Scientist: The target is the YcgL domain-containing protein Sde_1339: MIVDIYRSAKKEGMYLYVPRNKALDELPEPLMKQFGRADHSMVLVLTPEKKLARASVEKVIESIENQGFYLQMPPPPESYMNEIPNDKMPR

The starting antibody Fv, numbered sequentially along each chain, is: VH: EVKLLESGPGLVAPSESLSITCTISGFSLTDYGVSWIRQPPGKGLEWLGVIYEDGIKLFNSLFKSRLSITRDNSKSQVFLEMDSLQTDDTAMYYCAKQVSENTPDYWGQGTSVTVSS VL: EIVMTQSPKFMSTSIGDRVNITCKATQNVEISLTWYQQKPGQSPQALIFLGAIRLTGVPARFTGSGSGTDFTLTINNVKSEDLADYFCLQIDDYPFTFGSGTKLEIK

Predicted complex (target, then binder):
């Protein structure tokens, strides 16, 4: 599966994964209104064997298959993390 | 196919500790995070915390000092531990699979915990 | 902590009616809101996420609307199986918080 990854100009740390064959105007209007301007960040090939820094590829693929996108929320503030640091966003 | 089952002590004396085991099937703990939520009798739901697929843990700050979440991926189990229980910790305790970044979607049936002398 | 206040707390309605359940946040949560249904004796089930997107298998008569601080779950053509408690959940900021709940009864 080939995906485009967009960064939200409106909310720092929020990312949107979209299948390469899908235009942003095909996504739900409420989602795109809240995401704001989508700045293209990268193209990624998702295979079941691929390892992402923070999210499982299986979770991302399932979300895309069921909903047509995967929305990655900003990482939690340092005050909410336990002793183990969160993995970085894919950038 | 996706199943979560909570197993806990049922009755706990005040000031003692709680341990609940969530046994999962139909998904891998390395692919999906698991959240812990409780529901006191006649009250709303309270989010306790989460362990993500990468092992990162987050806790509700109200409970962080007495709450621990761990897992054993080889046994498909997640563990909730809570110290210094009081009567207002009486609740139904749930574990849930996260199907998006932070959205619990598949919930266990819950386990009832009563804190009483 | 973001407080989520639901109204009404309790509602009695008839089969075929249209029901609106509201959830109000103490600060802007954008669209980071999920609606849950909890039938008697059961665990919660997610209906709608991101304010308005139905999860797979949820009947079209359930719709979500709103953004920011004010959200509405609408149940059109209420059926007897809709007897449940309904909750919102915000996931915009930690700790994640559930709404106070709405009990829907069918006459």
């Amino acid at each position: 599966m080939i995906v485009d990854i967009y960064r939200s100009a409106k909310k720092e740390g929020m990312y949107l994964y979209v299948p390469r064959n899908k235009a942003l105007d095909e996504l739900p209007e409420p989602l795109m209104k809240q995401f704001g301007r989508a700045d293209h960040s990268m193209v990624l090939v998702l295979t079941p064997e691929k390892k992402l820094a923070r999210a499982s590829v299986e979770k991302v693929i399932e979300s895309i298959e069921n909903q047509g996108f995967y929305l990655q929320m900003p990482p939690p503030p340092e005050s909410y993390m336990n002793e183990i640091p969160n993995d970085k966003m894919p950038r | 196919e996706v199943k979560l089952l909570e197993s806990g002590p049922g009755l706990v004396a005040p000031s003692e500790s709680l341990s609940i085991t969530c046994t999962i099937s139909g998904f891998s703990l390395t692919d999906y995070g698991v959240s812990w939520i409780r529901q006191p009798p006649g009250k709303g739901l309270e989010w306790l915390g989460v362990i993500y697929e990468d092992g990162i843990k987050l806790f509700n700050s109200l409970f962080k000092s007495r709450l621990s979440i761990t897992r054993d991926n080889s046994k498909s189990q997640v563990f909730l531990e809570m110290d210094s229980l009081q009567t207002d910790d009486t609740a139904m305790y749930y574990c849930a699979k996260q199907v998006s970044e932070n959205t619990p979607d598949y919930w266990g049936q819950g386990t009832s915990v009563t804190v009483s002398s | 902590e973001i407080v989520m206040t639901q109204s009404p707390k309790f509602m009695s309605t008839s089969i075929g009616d249209r029901v609106n359940i509201t959830c109000k946040a103490t600060q802007n949560v954008e669209i980071s809101l999920t609606w849950y249904q909890q039938k008697p004796g059961q665990s919660p089930q997610a209906l709608i996420f991101l304010g308005a997107i139905r999860l797979t298998g949820v009947p079209a008569r359930f719709t979500g609307s709103g953004s920011g601080t004010d959200f509405t779950l609408t149940i059109n053509n209420v059926k007897s199986e809709d007897l449940a408690d309904y909750f919102c959940l915000q996931i915009d900021d930690y700790p994640f918080t559930f709404g106070s709940g709405t009990k829907l009864e069918i006459k």

Colleague: All structures and binding changes here are computed predictions, not observations.

Scientist: The first round is H:L58A, where the heavy-chain CDR-H2 leucine rests against target P76, Y80 and M81. Does binding improve over the starting parent?

Colleague: Yes, predicted binding improves, so this becomes the parent. Alanine keeps only P76, and the pose shifts, letting light-chain L:E30 form a salt bridge with target K10. Removing bulk may allow better seating.

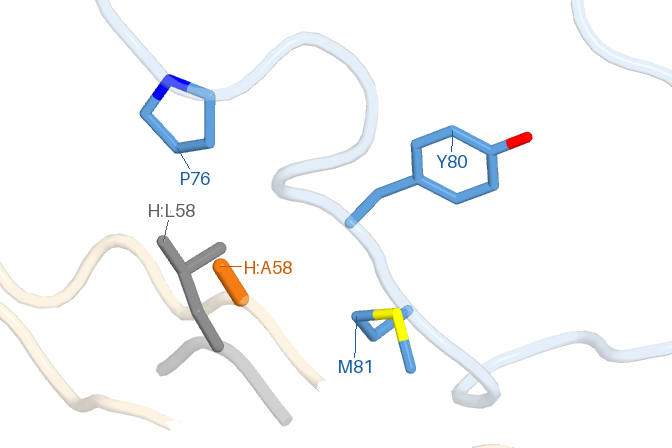
H:L58A, with the old side chain gray, the new one orange, and target P76, Y80 and M81 blue. The close-ups each come from a single predicted structure, whose polar contacts are dashed; the text goes by what most predictions agree on, which may be fewer bonds.

Scientist: In CDR-L1, L:I31 touches target P30 and Q34. What does L:I31T do?

Colleague: It strengthens modelled binding and is kept. Threonine contacts target K33 and hydrogen-bonds to Q34 and the P30 backbone. Its hydroxyl probably satisfies polar groups on this helix that isoleucine cannot.

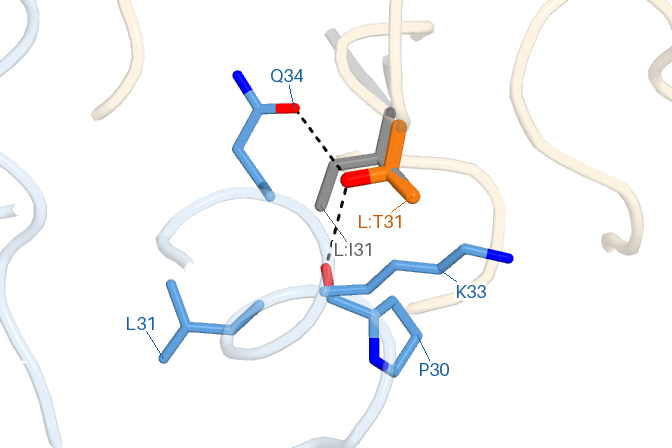
L:I31T beside target P30, L31, K33 and Q34.

Scientist: H:Q98 in CDR-H3 only grazes target K59. Does H:Q98I make a weaker binder?

Colleague: No, predicted binding is about unchanged, and the parent stays. Isoleucine is equally peripheral, which may explain the indifference.

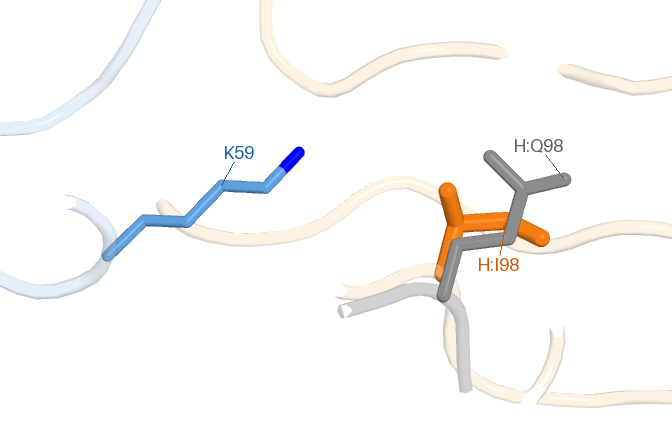
H:Q98I near target K59.

Scientist: L:S32 hydrogen-bonds to target Q34; in CDR-L2, L:A52 touches P30, and L:I53 touches P28 and P30. After L:S32A+L:A52E+L:I53L, is binding tighter or looser?

Colleague: Tighter, the prediction suggests, and all three carry forward. Alanine bonds to Q34 through its backbone, glutamate retains P30, and leucine adds target F69. Better hydrophobic coverage may help, though no substitution is isolated.

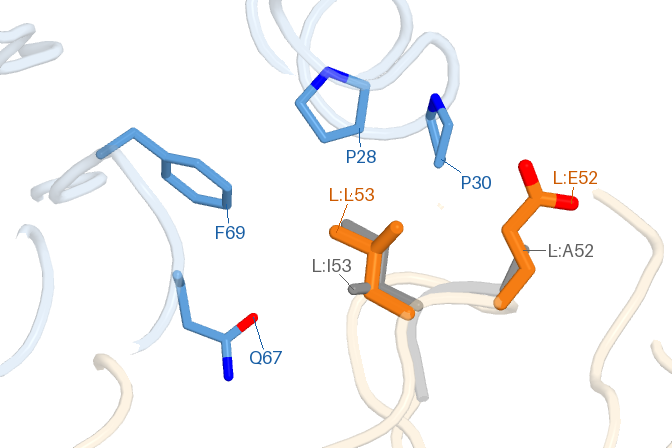
L:I53L and L:A52E with target P28, P30, Q67 and F69.

Scientist: H:T30, H:N102 and L:L55 lightly brush target S56, M73 and Q67, respectively. Does H:T30L+H:N102F+L:L55F improve on the parent?

Colleague: No, computed binding declines. H:F102 lies against target L71 and M73, H:L30 remains marginal, and L:F55 has no lasting contact. Packing elsewhere on target E62 and P76 is lost, perhaps because the added bulk disturbs the fit.

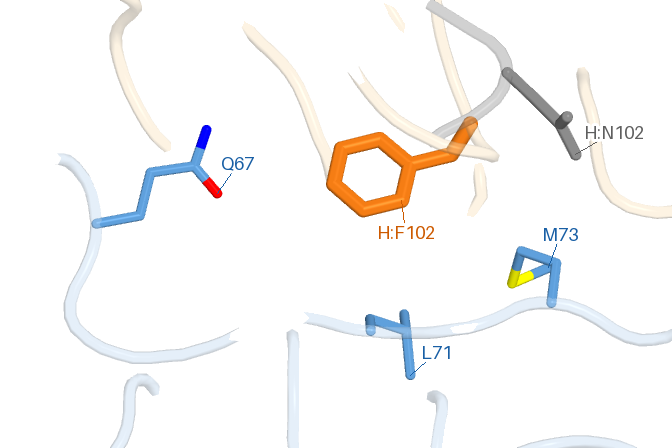
H:N102F with target Q67, L71 and M73.

Scientist: Framework residue L:F49 contacts target Q67 and F69, L:E52 touches P30, and L:D92 in CDR-L3 pairs with K11 and hydrogen-bonds to Q34. What does L:F49H+L:E52I+L:D92K do?

Colleague: It greatly weakens predicted binding. Histidine hydrogen-bonds to Q67 but loses F69, isoleucine keeps P30, and lysine forfeits both aspartate interactions. Lost aromatic packing and a positive charge near K11 are both plausible causes.

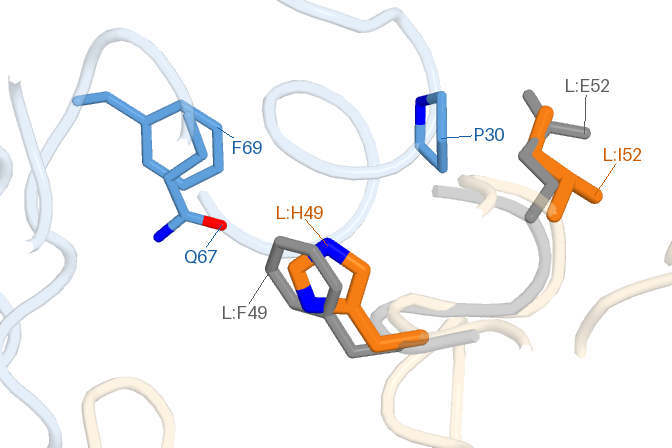
L:F49H and L:E52I with target P30, Q67 and F69.

Scientist: H:D31 in CDR-H1 contacts target S56 and E58, H:A58 touches P76, and L:F49 covers Q67 and F69. Does H:D31S+H:A58L+L:F49V weaken binding?

Colleague: Yes, it is modelled as far weaker. Serine gains a hydrogen bond to E58 and leucine regains target Y80, but valine makes no stable contact. Losing the ring may hurt, as may undoing the first round.

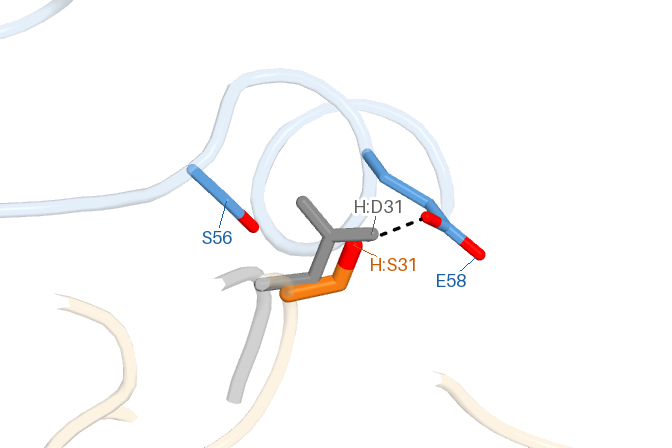
H:D31S beside target S56 and E58.

Scientist: L:T31 and L:A32 hydrogen-bond to the target helix carrying Q34, and L:E52 touches P30. After the reversion L:T31I+L:A32S+L:E52A, is binding tighter or looser?

Colleague: Much looser, by prediction. Serine still bonds to Q34, but isoleucine offers only packing and alanine loses P30. This supports a role for threonine's hydrogen bonds, without isolating them.

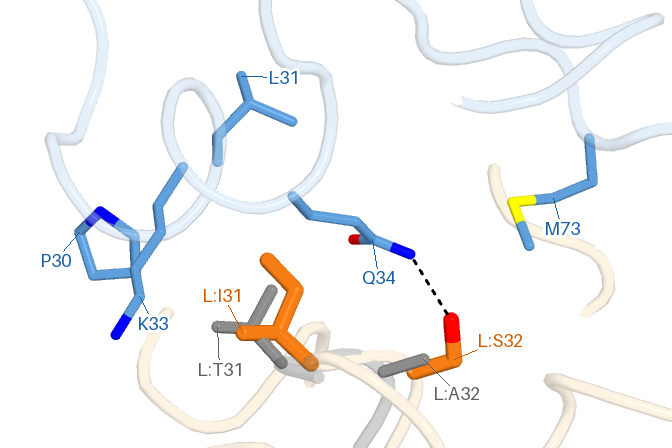
L:T31I and L:A32S with target P30, K33 and Q34.

Scientist: H:D54 and L:E30 form salt bridges with target R54 and K10, while L:Y94 lies against P76, P77 and Y80. Does H:D54Y+L:E30Y+L:Y94W beat the parent?

Colleague: No, predicted binding is on a par, so the parent stays. Tryptophan keeps the same contacts, H:Y54 rests on R54, and L:Y30 on K10 and Q34. Ring packing may offset the lost salt bridges.

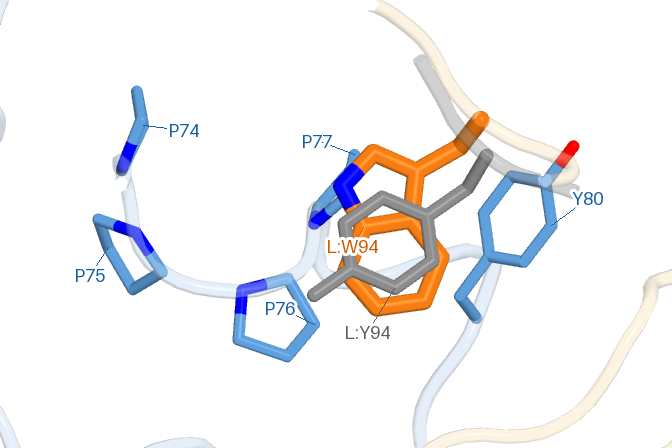
L:Y94W with target P74 through P77 and Y80.

Scientist: H:Y52 touches target P76, H:F59 touches N82, and L:L53 spans P28, P30 and F69. What does H:Y52F+H:F59G+L:L53Y do?

Colleague: It sharply weakens computed binding. Phenylalanine retains P76 and glycine's backbone bonds to target Y80, but tyrosine keeps only P28, while L:F49 loses its packing. Tyrosine may crowd that patch, and glycine may loosen CDR-H2.

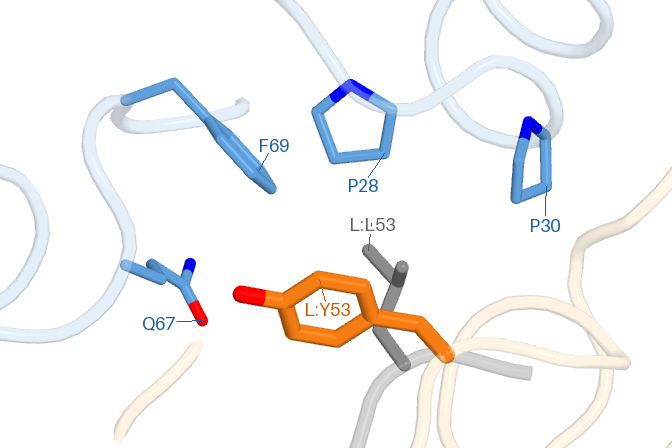
L:L53Y with target P28, P30, Q67 and F69.

Scientist: H:I56 in CDR-H2 sits against target P76 and M81. Does H:I56E make a weaker binder?

Colleague: Yes, weaker in the prediction. Glutamate keeps only M81, and H:D54 loses its salt bridge to target R54. A carboxylate probably suits the nonpolar proline surface poorly.

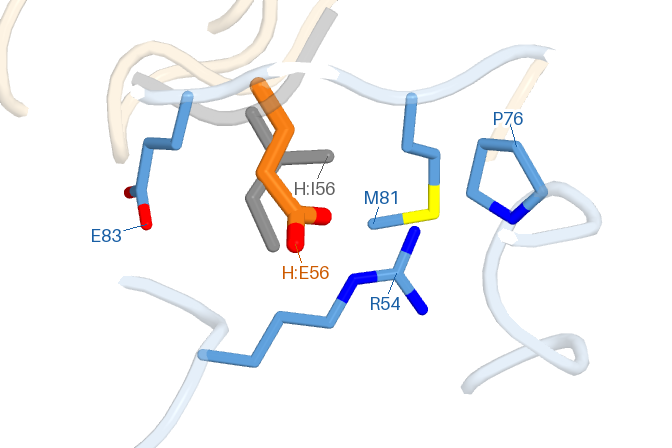
H:I56E with target R54, P76, M81 and E83.

Scientist: L:I91 in CDR-L3 scarcely reaches target M73. After L:I91L, is binding tighter or looser?

Colleague: Apparently neither; modelled binding holds steady, and the parent stays. Leucine also just skims M73, so the swap probably changes little.

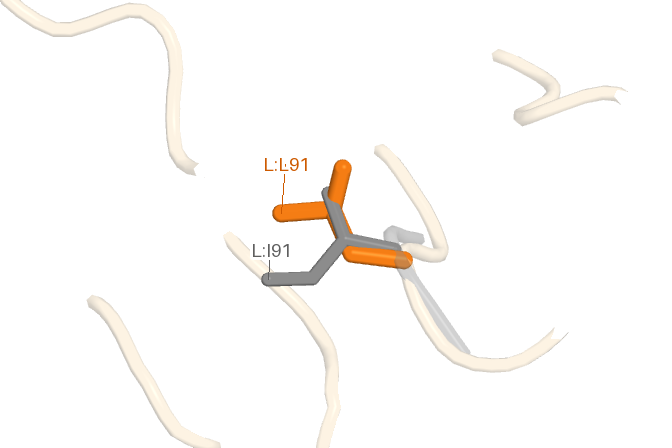
L:I91L, with no target residue close enough to draw.

Scientist: H:D54 and L:E30 still pair with target R54 and K10, and H:F59 touches N82. Does H:D54Y+H:F59L+L:E30Y improve on the parent?

Colleague: Yes, predicted binding improves, and all three are kept. H:Y54 rests on R54, L:Y30 spans target K10, K11 and Q34, and leucine grazes Y80. The same tyrosines gave no gain alongside L:Y94W, so the accompanying substitution seems to matter, though leucine's contacts don't explain why.

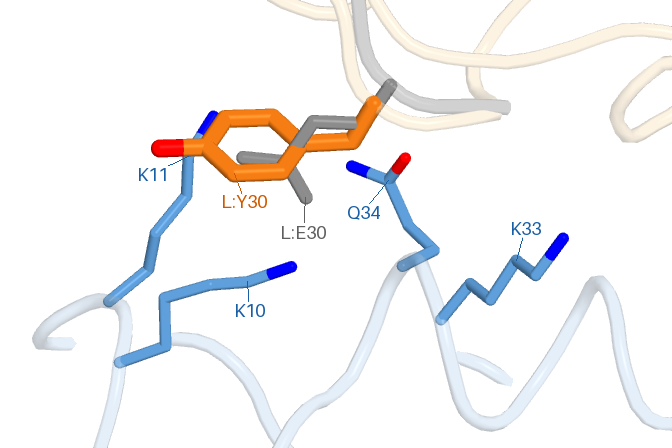
L:E30Y with target K10, K11, K33 and Q34.

Scientist: H:L59 and H:V99 brush target Y80 and K59, and H:E101 in CDR-H3 contacts L71. What does H:L59F+H:V99I+H:E101N do?

Colleague: It weakens modelled binding. Phenylalanine and asparagine add backbone hydrogen bonds to Y80 and L71, and isoleucine stays peripheral. However, H:K97 loses its salt bridge to target E62, which may outweigh those gains.

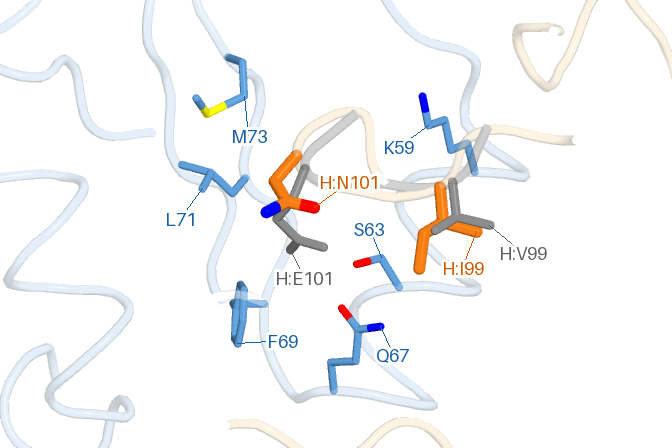
H:E101N and H:V99I with target K59, Q67, L71 and M73.

Scientist: L:E52 touches just target P30. Does L:E52W make a weaker binder?

Colleague: Yes, predicted binding is weaker. Tryptophan reaches target P28, P30, L31 and F69, but the pose shifts, separating H:K97 from target E62 and H:S100 from S63 and Y70. Local packing seems to come at CDR-H3's expense.

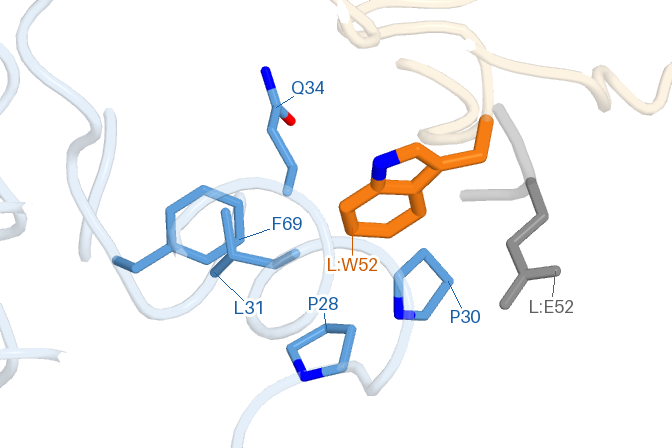
L:E52W with target P28, P30, L31, Q34 and F69.

Scientist: Which design is best overall?

Colleague: The one carrying H:D54Y+H:L58A+H:F59L+L:E30Y+L:I31T+L:S32A+L:A52E+L:I53L, predicted to bind far better than the start, with a confidently modelled interface: VH: EVKLLESGPGLVAPSESLSITCTISGFSLTDYGVSWIRQPPGKGLEWLGVIYEYGIKALNSLFKSRLSITRDNSKSQVFLEMDSLQTDDTAMYYCAKQVSENTPDYWGQGTSVTVSS VL: EIVMTQSPKFMSTSIGDRVNITCKATQNVYTALTWYQQKPGQSPQALIFLGELRLTGVPARFTGSGSGTDFTLTINNVKSEDLADYFCLQIDDYPFTFGSGTKLEIK

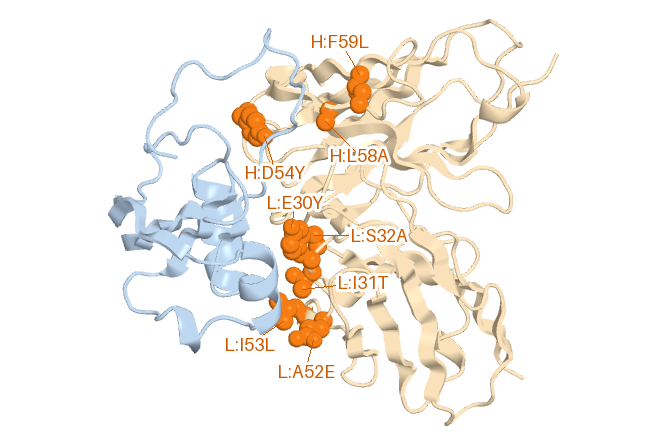
The final complex, with the target pale blue, the binder pale orange and substituted side chains as orange spheres.

Scientist: What does this target want from a binder?

Colleague: The predictions favor a small hydrogen-bonding residue, L:T31, against the target's P30 to Q34 helix, and hydrophobic L:F49, L:L50 and L:L53 across P28, P30 and F69. Around target P76, they favor small H:A58, nonpolar H:I56 and aromatic H:Y52 and L:Y94. Tyrosines can replace the acids facing target K10 and R54, with a gain when H:L59 accompanies them.

They also favor keeping L:D92 paired with target K11 and H:K97 with E62, although neither residue is changed alone. Avoid glutamate at H:56, tryptophan at L:52 and probably leucine at H:58 or tyrosine at L:53. Extra local contact seems not to pay when it displaces the rest of the interface.